# Fitting a helical minibinder to a HicB family antitoxin

How can a small helical protein cover a surface that mixes greasy side chains, exposed backbone and acidic groups? That is the problem posed by this site on a type II toxin-antitoxin system HicB family antitoxin from Dyadobacter, where strands lie beside a helix. Burying nonpolar surface is generally favorable, but polar groups that lose their water need new partners.

Target sequence: MKKPKIVLEVIKEEDGFSAIADIDDKFIGTQGDNMDELKQNILEVVNLTFSEDGFTYSIDEIELRLPIEKPETLLH

Starting binder: SKMEELLELLRLGKDYAKEHGISPKEVFIIINRAMNNKELYKKFLERASGERFLKDPELKKKAIEFVMEVYKKQ

Backbone model:
């Protein structure tokens, strides 16, 4: 019954970004070719995942933790 | 780890969507639903053997195909 705080880890991919989280036994994951597309996809999967619990999120309610590291960290 | 498996499935799903001419967004939605369905995730673990899934290209391919087929039959 409690609305979870949504924090996603953003990972730089070769051709875009991934966003993932493990929140209250639920997994959230998506990708986008750029940040605008990523945000659209995040909003969609988050709301699809939590709609059965009666929660609706706006993008302002979702925190993105961006990597500060260089792109070579993502080449593995 | 469970998060590494999710990340790899998203990567495979993007390739699957391109190969099949469908929206990657639709594939990502299906992946999220499969990972959050306890019975489906249990079946996925049995098939993927945890870390073997991450190390074996053939199991990776079968994992994404398994997820897509199981969800379509809902």

All structures and changes in binding described here are predictions, not measurements. Each variant is compared with the template, the best design so far. Substitutions are always in the binder, and target residues are identified as such.

## 1. p.Lys2Leu and p.Lys14Tyr

What happens when two lysines in helix 1 give way to uncharged residues?

Prediction: The pair is predicted to be neutral, and the starting design remains the template. Leu2 rests against target Phe27, as lysine does. Tyr14 trades a salt bridge to target Asp33 for a hydrogen bond, so both positions keep their partners.

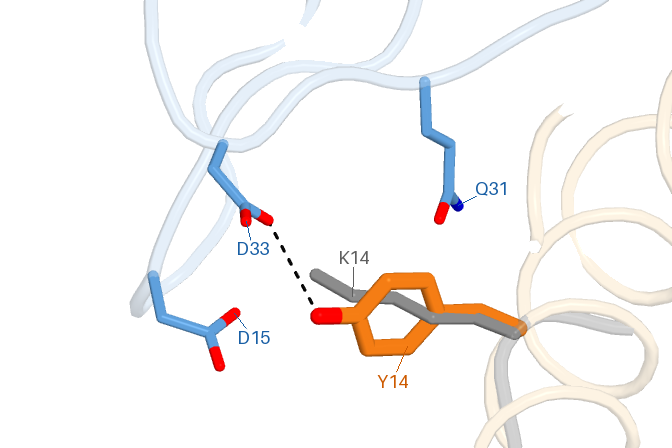
p.Lys14Tyr near target Asp15, Gln31 and Asp33, with the old side chain gray, the new one orange and target residues blue. The close-ups each come from a single predicted structure, whose polar contacts are dashed; some don't hold up in repeat predictions, and the text doesn't count them.

## 2. p.Lys14Arg and p.Lys25Phe

How does arginine at 14 fare alongside phenylalanine at 25, in helix 2?

Prediction: Computed binding goes up, and both substitutions enter the template. Arg14 keeps the salt bridge to target Asp33 and also pairs with target Asp15. Phe25 gives up lysine's salt bridge to target Glu44 but lies across Asn41, Glu44 and Val45 of the target helix. The broad guanidinium group, the ring's wider coverage or both could account for the gain.

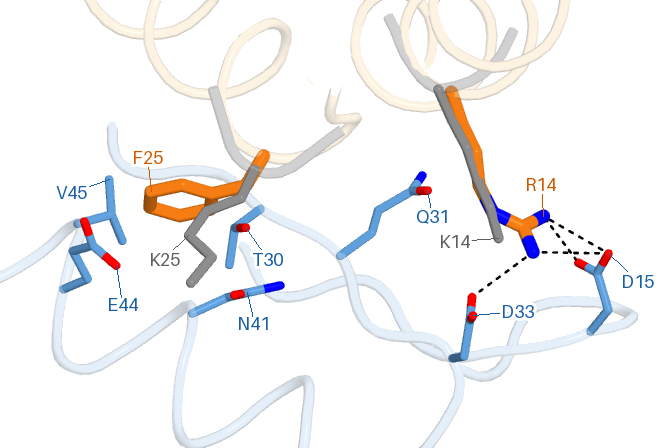
p.Lys14Arg and p.Lys25Phe with target Asp15, Asp33, Asn41, Glu44 and Val45.

## 3. p.Leu6Ser and p.Phe25Leu

What if a side chain shrinks on each of these helices?

Prediction: The modelled interaction stays about the same, so the template is kept. Ser6 touches target Phe27 in place of Ile20, while Leu25 retains target Asn41 and Glu44 but misses Val45. Binder Lys2 and Met3 lose target Phe27, and binder Ile29 loses target Val45. Binder Asn32 picks up both partners, which may compensate.

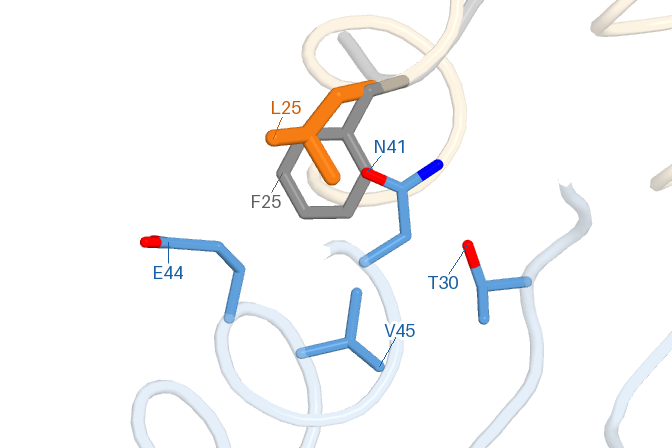
p.Phe25Leu beside target Thr30, Asn41, Glu44 and Val45.

## 4. p.Met3Glu and p.Asn36Phe

What follows from an acid at 3 and an aromatic ring at 36?

Prediction: The predicted effect is strongly negative, and neither is kept. In the template, Met3 of helix 1 nestles against target Ile20, Ala21, Asp22 and Phe27, while Asn36 of helix 2 hydrogen-bonds to the backbone of target Phe27. The variant cannot be placed reliably, so its contacts are unknown. Charge in a largely nonpolar patch or the loss of the amide could be responsible.

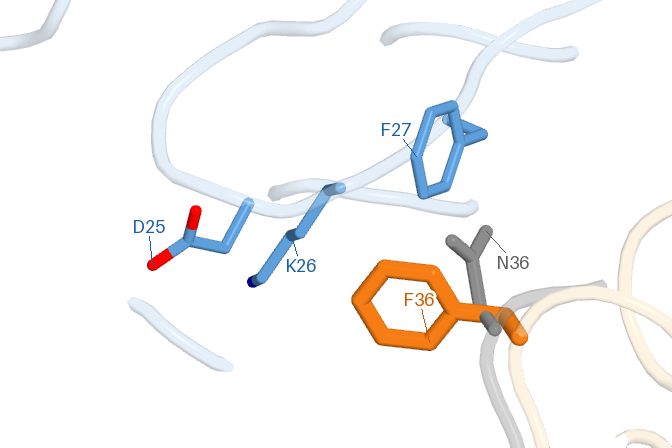
p.Asn36Phe laid onto the template's pose, near target Asp25, Lys26 and Phe27.

## 5. p.Leu10Met

Does it matter which nonpolar side chain occupies position 10 in helix 1?

Prediction: Computed binding goes down sharply, so leucine stays. Leu10 covers Gly29, Thr30 and Gln31 on a target strand, whereas Met10 leaves Gln31 and reaches target Ile20. Branched leucine may fit better over the surface that glycine leaves open, and flexible methionine may cost more to hold still.

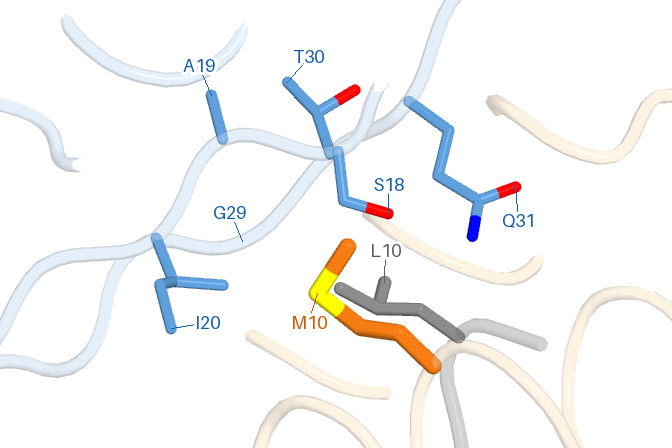
p.Leu10Met with target Ile20, Gly29, Thr30 and Gln31.

## 6. p.Glu5Val

What does valine do in place of a glutamate in helix 1?

Prediction: The modelled interaction gets stronger, and Val5 joins the template. Neither residue touches the target consistently, but binder Leu6 now meets target Gly29, and binder Arg11 settles against target Glu13. The benefit may be indirect, through altered seating of the helix or less negative charge near an acidic target.

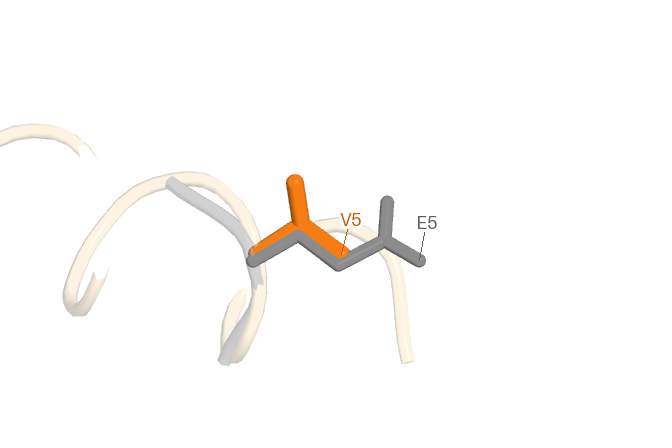
p.Glu5Val, with no target residue close enough to draw.

## 7. p.Asp15Lys

How does the design respond to reversing the charge at binder position 15?

Prediction: The substitution is predicted to be beneficial and is carried forward. This helix 1 position has no lasting target contact before or after, so contacts do not explain the result. Longer-range attraction to the acidic target is one possibility.

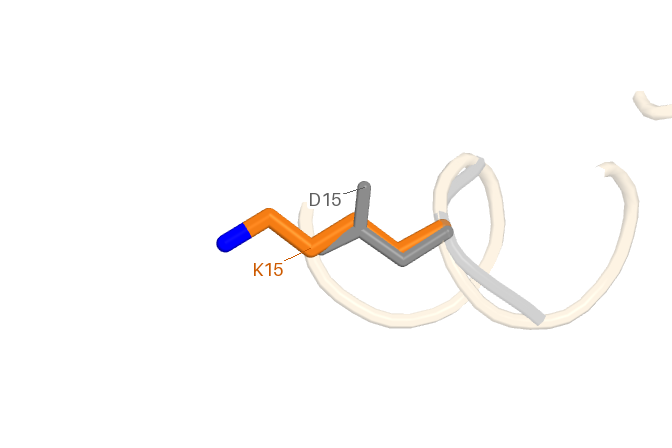
p.Asp15Lys in the binder, with no target residue within drawing range.

## 8. p.Leu6Pro

What is the effect of proline at position 6?

Prediction: The modelled interaction gets much weaker, and the template keeps leucine. Leu6 touches target Ile20 and Gly29, while Pro6 meets target Phe27 instead. Other contacts shift too, with binder Phe25 losing target Val45. Since serine is tolerated here in variant 3, albeit with another substitution, the likelier cause is proline's disruption of helical hydrogen bonding.

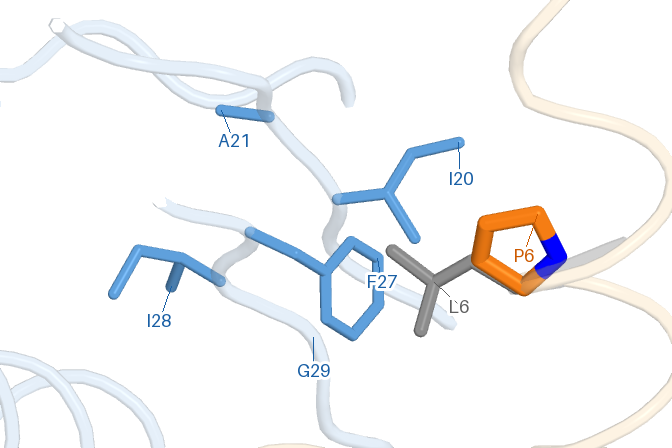
p.Leu6Pro near target Ile20, Phe27 and Gly29.

## 9. p.Lys2Leu

How does leucine at position 2 behave on its own?

Prediction: Its predicted effect is negative, so Lys2 remains. Both side chains lean on target Phe27, leaving the contacts uninformative. Lost positive charge may matter. The neutral result in variant 1 could reflect the accompanying Tyr14 or the different template.

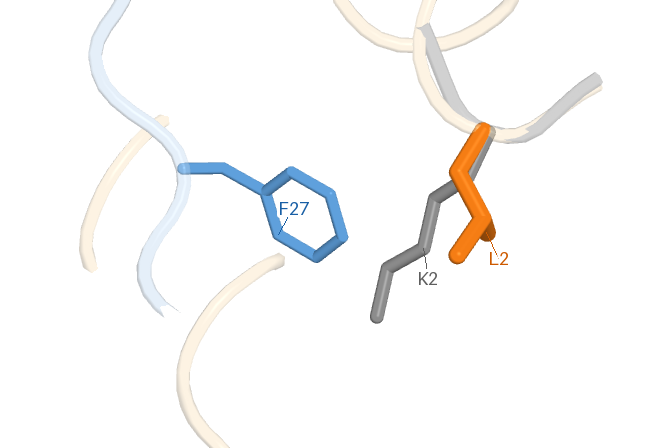
p.Lys2Leu next to target Phe27.

## 10. p.Phe28Ile

What if a branched chain replaces the ring at position 28 in helix 2?

Prediction: Computed binding goes down, and the variant is set aside. Phe28 spans target Thr30 and Gln31, but isoleucine reaches only Thr30. Binder Ile29 also loses target Val45, although binder Leu10 gains a backbone hydrogen bond with target Gln31. A flat ring seems to cover this strand better.

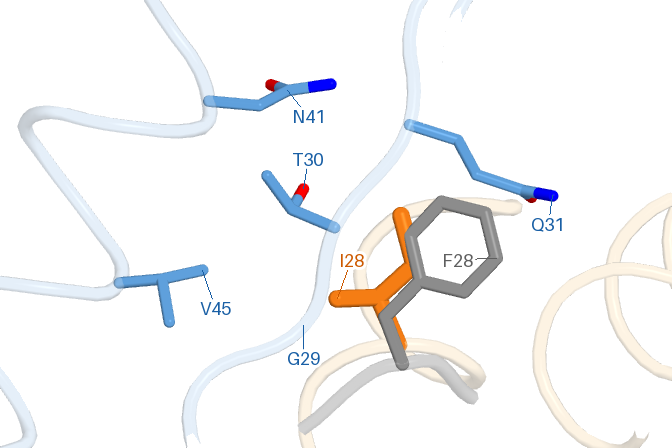
p.Phe28Ile with target Gly29, Thr30, Gln31 and Val45.

## 11. p.His20Asn

Does exchanging histidine for asparagine in helix 1 make a difference?

Prediction: Computed binding is essentially unchanged, as is the template. Neither side chain at binder position 20 engages the target steadily, which fits the neutral result.

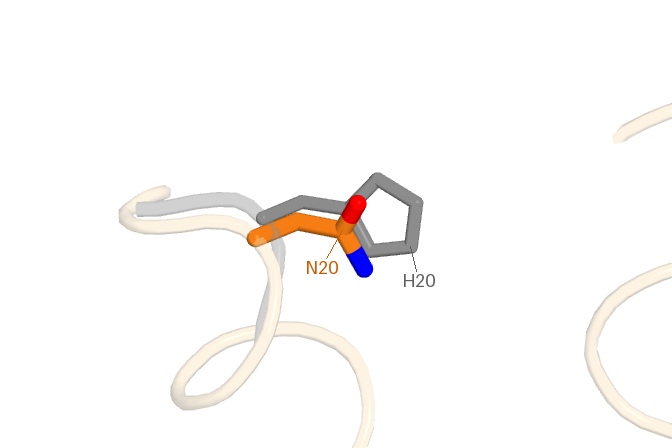
p.His20Asn, with no target residue near enough to show.

## 12. p.Met3Val

What happens with a shorter nonpolar residue at position 3?

Prediction: Valine is predicted to be neutral and is not adopted. It keeps target Phe27 but falls short of target Ile20, Ala21 and Asp22. Methionine's extra reach therefore appears dispensable, though this does not reveal which substitution harms variant 4.

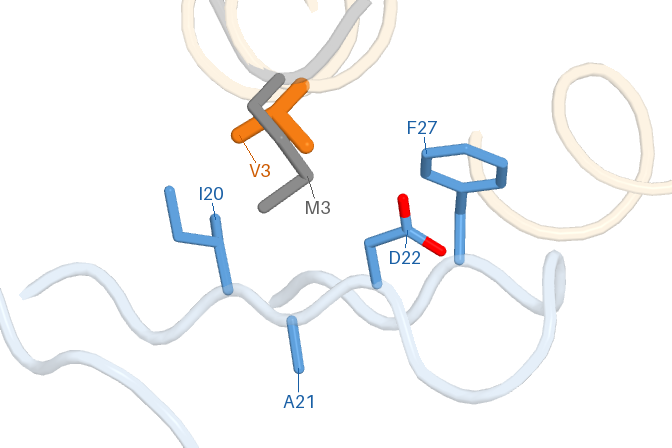
p.Met3Val beside target Ile20, Ala21, Asp22 and Phe27.

## 13. p.Ile29Gln

How does an amide fare at position 29 in helix 2?

Prediction: The modelled interaction gets weaker, so isoleucine is retained. Ile29 sits against Val45 and Leu48 of the target helix, which Gln29 only grazes. Binder Leu10 also loses target Thr30. A polar amide is probably a poor match for this hydrocarbon patch.

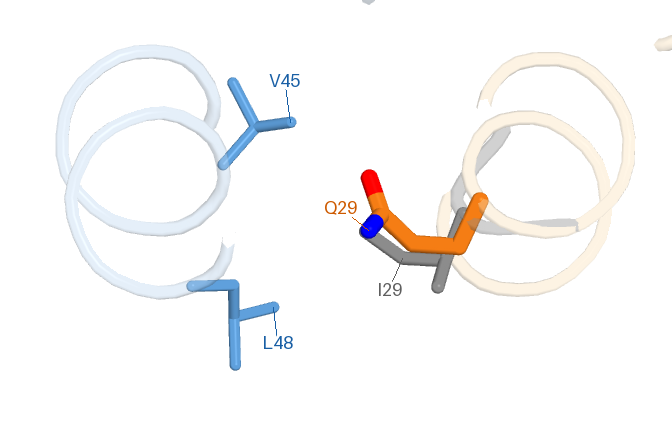
p.Ile29Gln facing target Val45 and Leu48.

## 14. p.Ile29Leu and p.Met68Ile

What about leucine at 29, together with isoleucine at 68 in helix 5?

Prediction: Computed binding holds about level, and the template stands. Leu29 keeps target Leu48 but loses Val45, while position 68 has no steady target partner either way. Set beside the glutamine result, this suggests that nonpolar character matters more at 29 than exact shape.

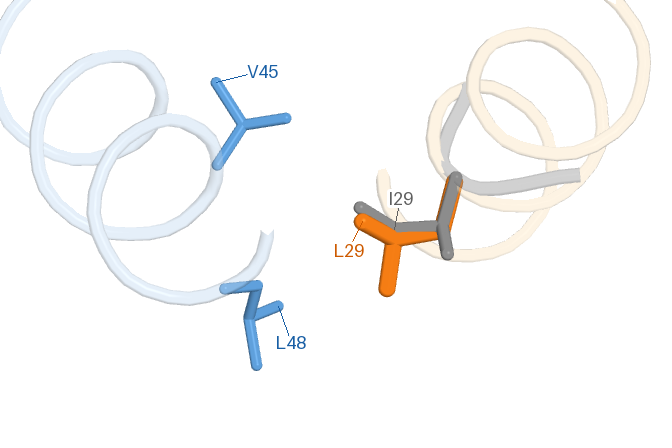
p.Ile29Leu facing target Val45 and Leu48.

## 15. p.Phe28Tyr

What does adding a hydroxyl to the ring at 28 do?

Prediction: It is predicted to be deleterious, and phenylalanine stays. Tyr28 preserves the packing against target Thr30 and Gln31 and adds a hydrogen bond to Gln31. That bond may not repay the cost of stripping water from the hydroxyl.

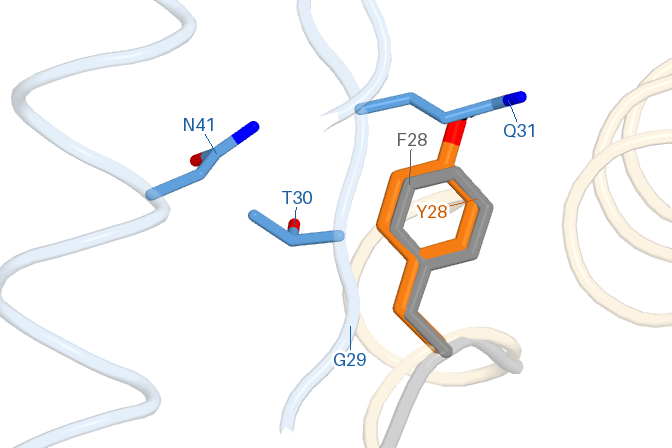
p.Phe28Tyr near target Gly29, Thr30, Gln31 and Asn41.

## 16. p.Asn32Phe

What if a large ring replaces the small amide at 32 in helix 2?

Prediction: Computed binding goes down steeply, so the template is unchanged. Asn32 lies against target Ile28 and Gly29 and hydrogen-bonds to the Gly29 backbone. Phe32 touches target Phe27, Ile28 and Thr49 but cannot form that bond. Binder Leu6 and Ile29 also lose some packing, although binder Lys18 gains a salt bridge to target Asp33. Exposed backbone here seems to favor a compact polar partner.

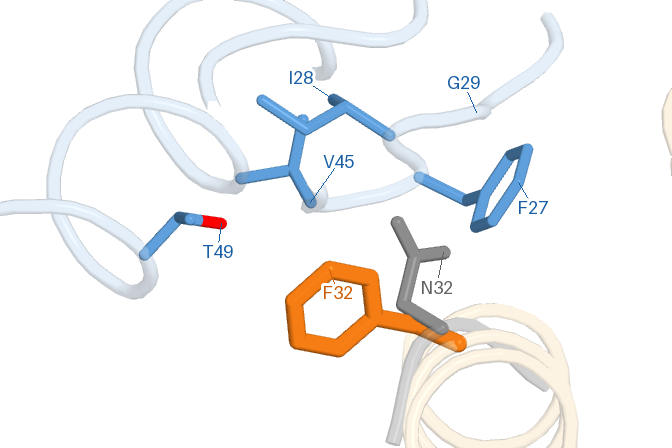
p.Asn32Phe among target Phe27, Ile28, Gly29 and Thr49.

## 17. p.Phe28Leu

How does leucine compare with phenylalanine at 28?

Prediction: The predicted effect is large and negative, and leucine is not kept. It retains target Thr30 but exchanges Gln31 for Val45. Binder Phe25 loses target Asn41, and binder Ile29 loses target Val45. New contacts from helix 1 to target Gln31 and Asp33 apparently cannot make up for the missing ring.

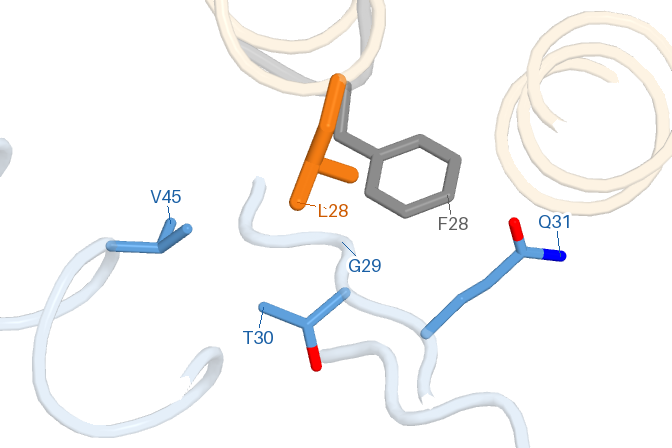
p.Phe28Leu with target Gly29, Thr30, Gln31 and Val45.

## 18. p.Leu54Ser

What follows from replacing a leucine in helix 4 with serine?

Prediction: This substitution is predicted to be strongly deleterious and is dropped. Neither residue has a persistent target contact, so the interface offers no direct explanation. Leu54 may support the binder's own fold in a way that small, polar serine cannot.

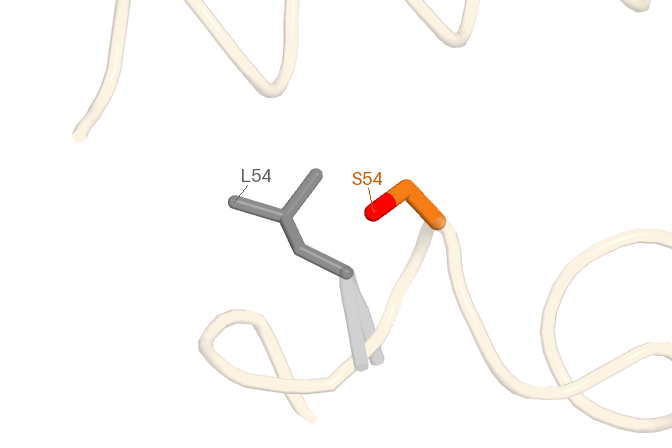
p.Leu54Ser, with no target residue close enough to appear.

## The final design and what the target favors

The best design is variant 7, which carries p.Glu5Val, p.Lys14Arg, p.Asp15Lys and p.Lys25Phe. Its modelled interaction is far stronger than that of the starting binder, and its interface is predicted with confidence.

Final binder: SKMEVLLELLRLGRKYAKEHGISPFEVFIIINRAMNNKELYKKFLERASGERFLKDPELKKKAIEFVMEVYKKQ

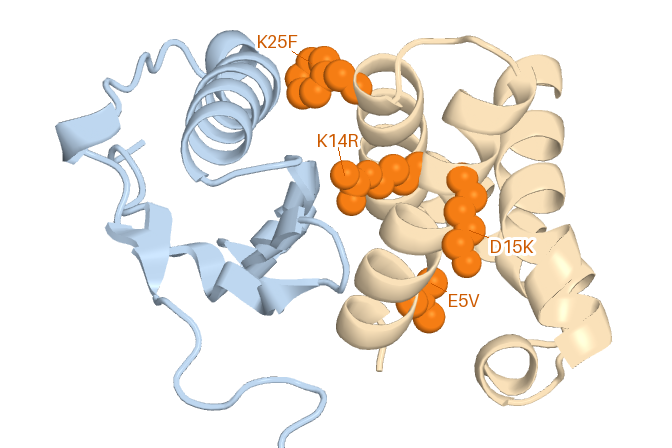
The final complex, with the target pale blue, the binder pale orange and side chains that differ from the start as orange spheres.

The predictions favor a close fit along the target strand from Phe27 to Gln31. On the binder, that means leucine at 10, phenylalanine at 28 and asparagine at 32, whose amide bonds to the target backbone. Binder Asn36 makes a similar bond, though it is never changed alone. Against the target helix, the predictions favor a nonpolar side chain at binder position 29 and probably at 25, where leucine is also tolerated in a paired substitution.

Around this core, binder Arg11 and Arg14 meet target Glu13, Asp15 and Asp33, although the benefit of Arg14 cannot be separated from that of Phe25. Lys2, Val5 and Lys15 in the binder all fit a preference for a more positive helix 1, while position 3 accepts methionine or valine. The predictions argue against proline at 6, methionine at 10, aliphatic residues or tyrosine at 28, glutamine at 29, a bulky ring at 32, the pairing of Glu3 with Phe36, and serine in place of Leu54.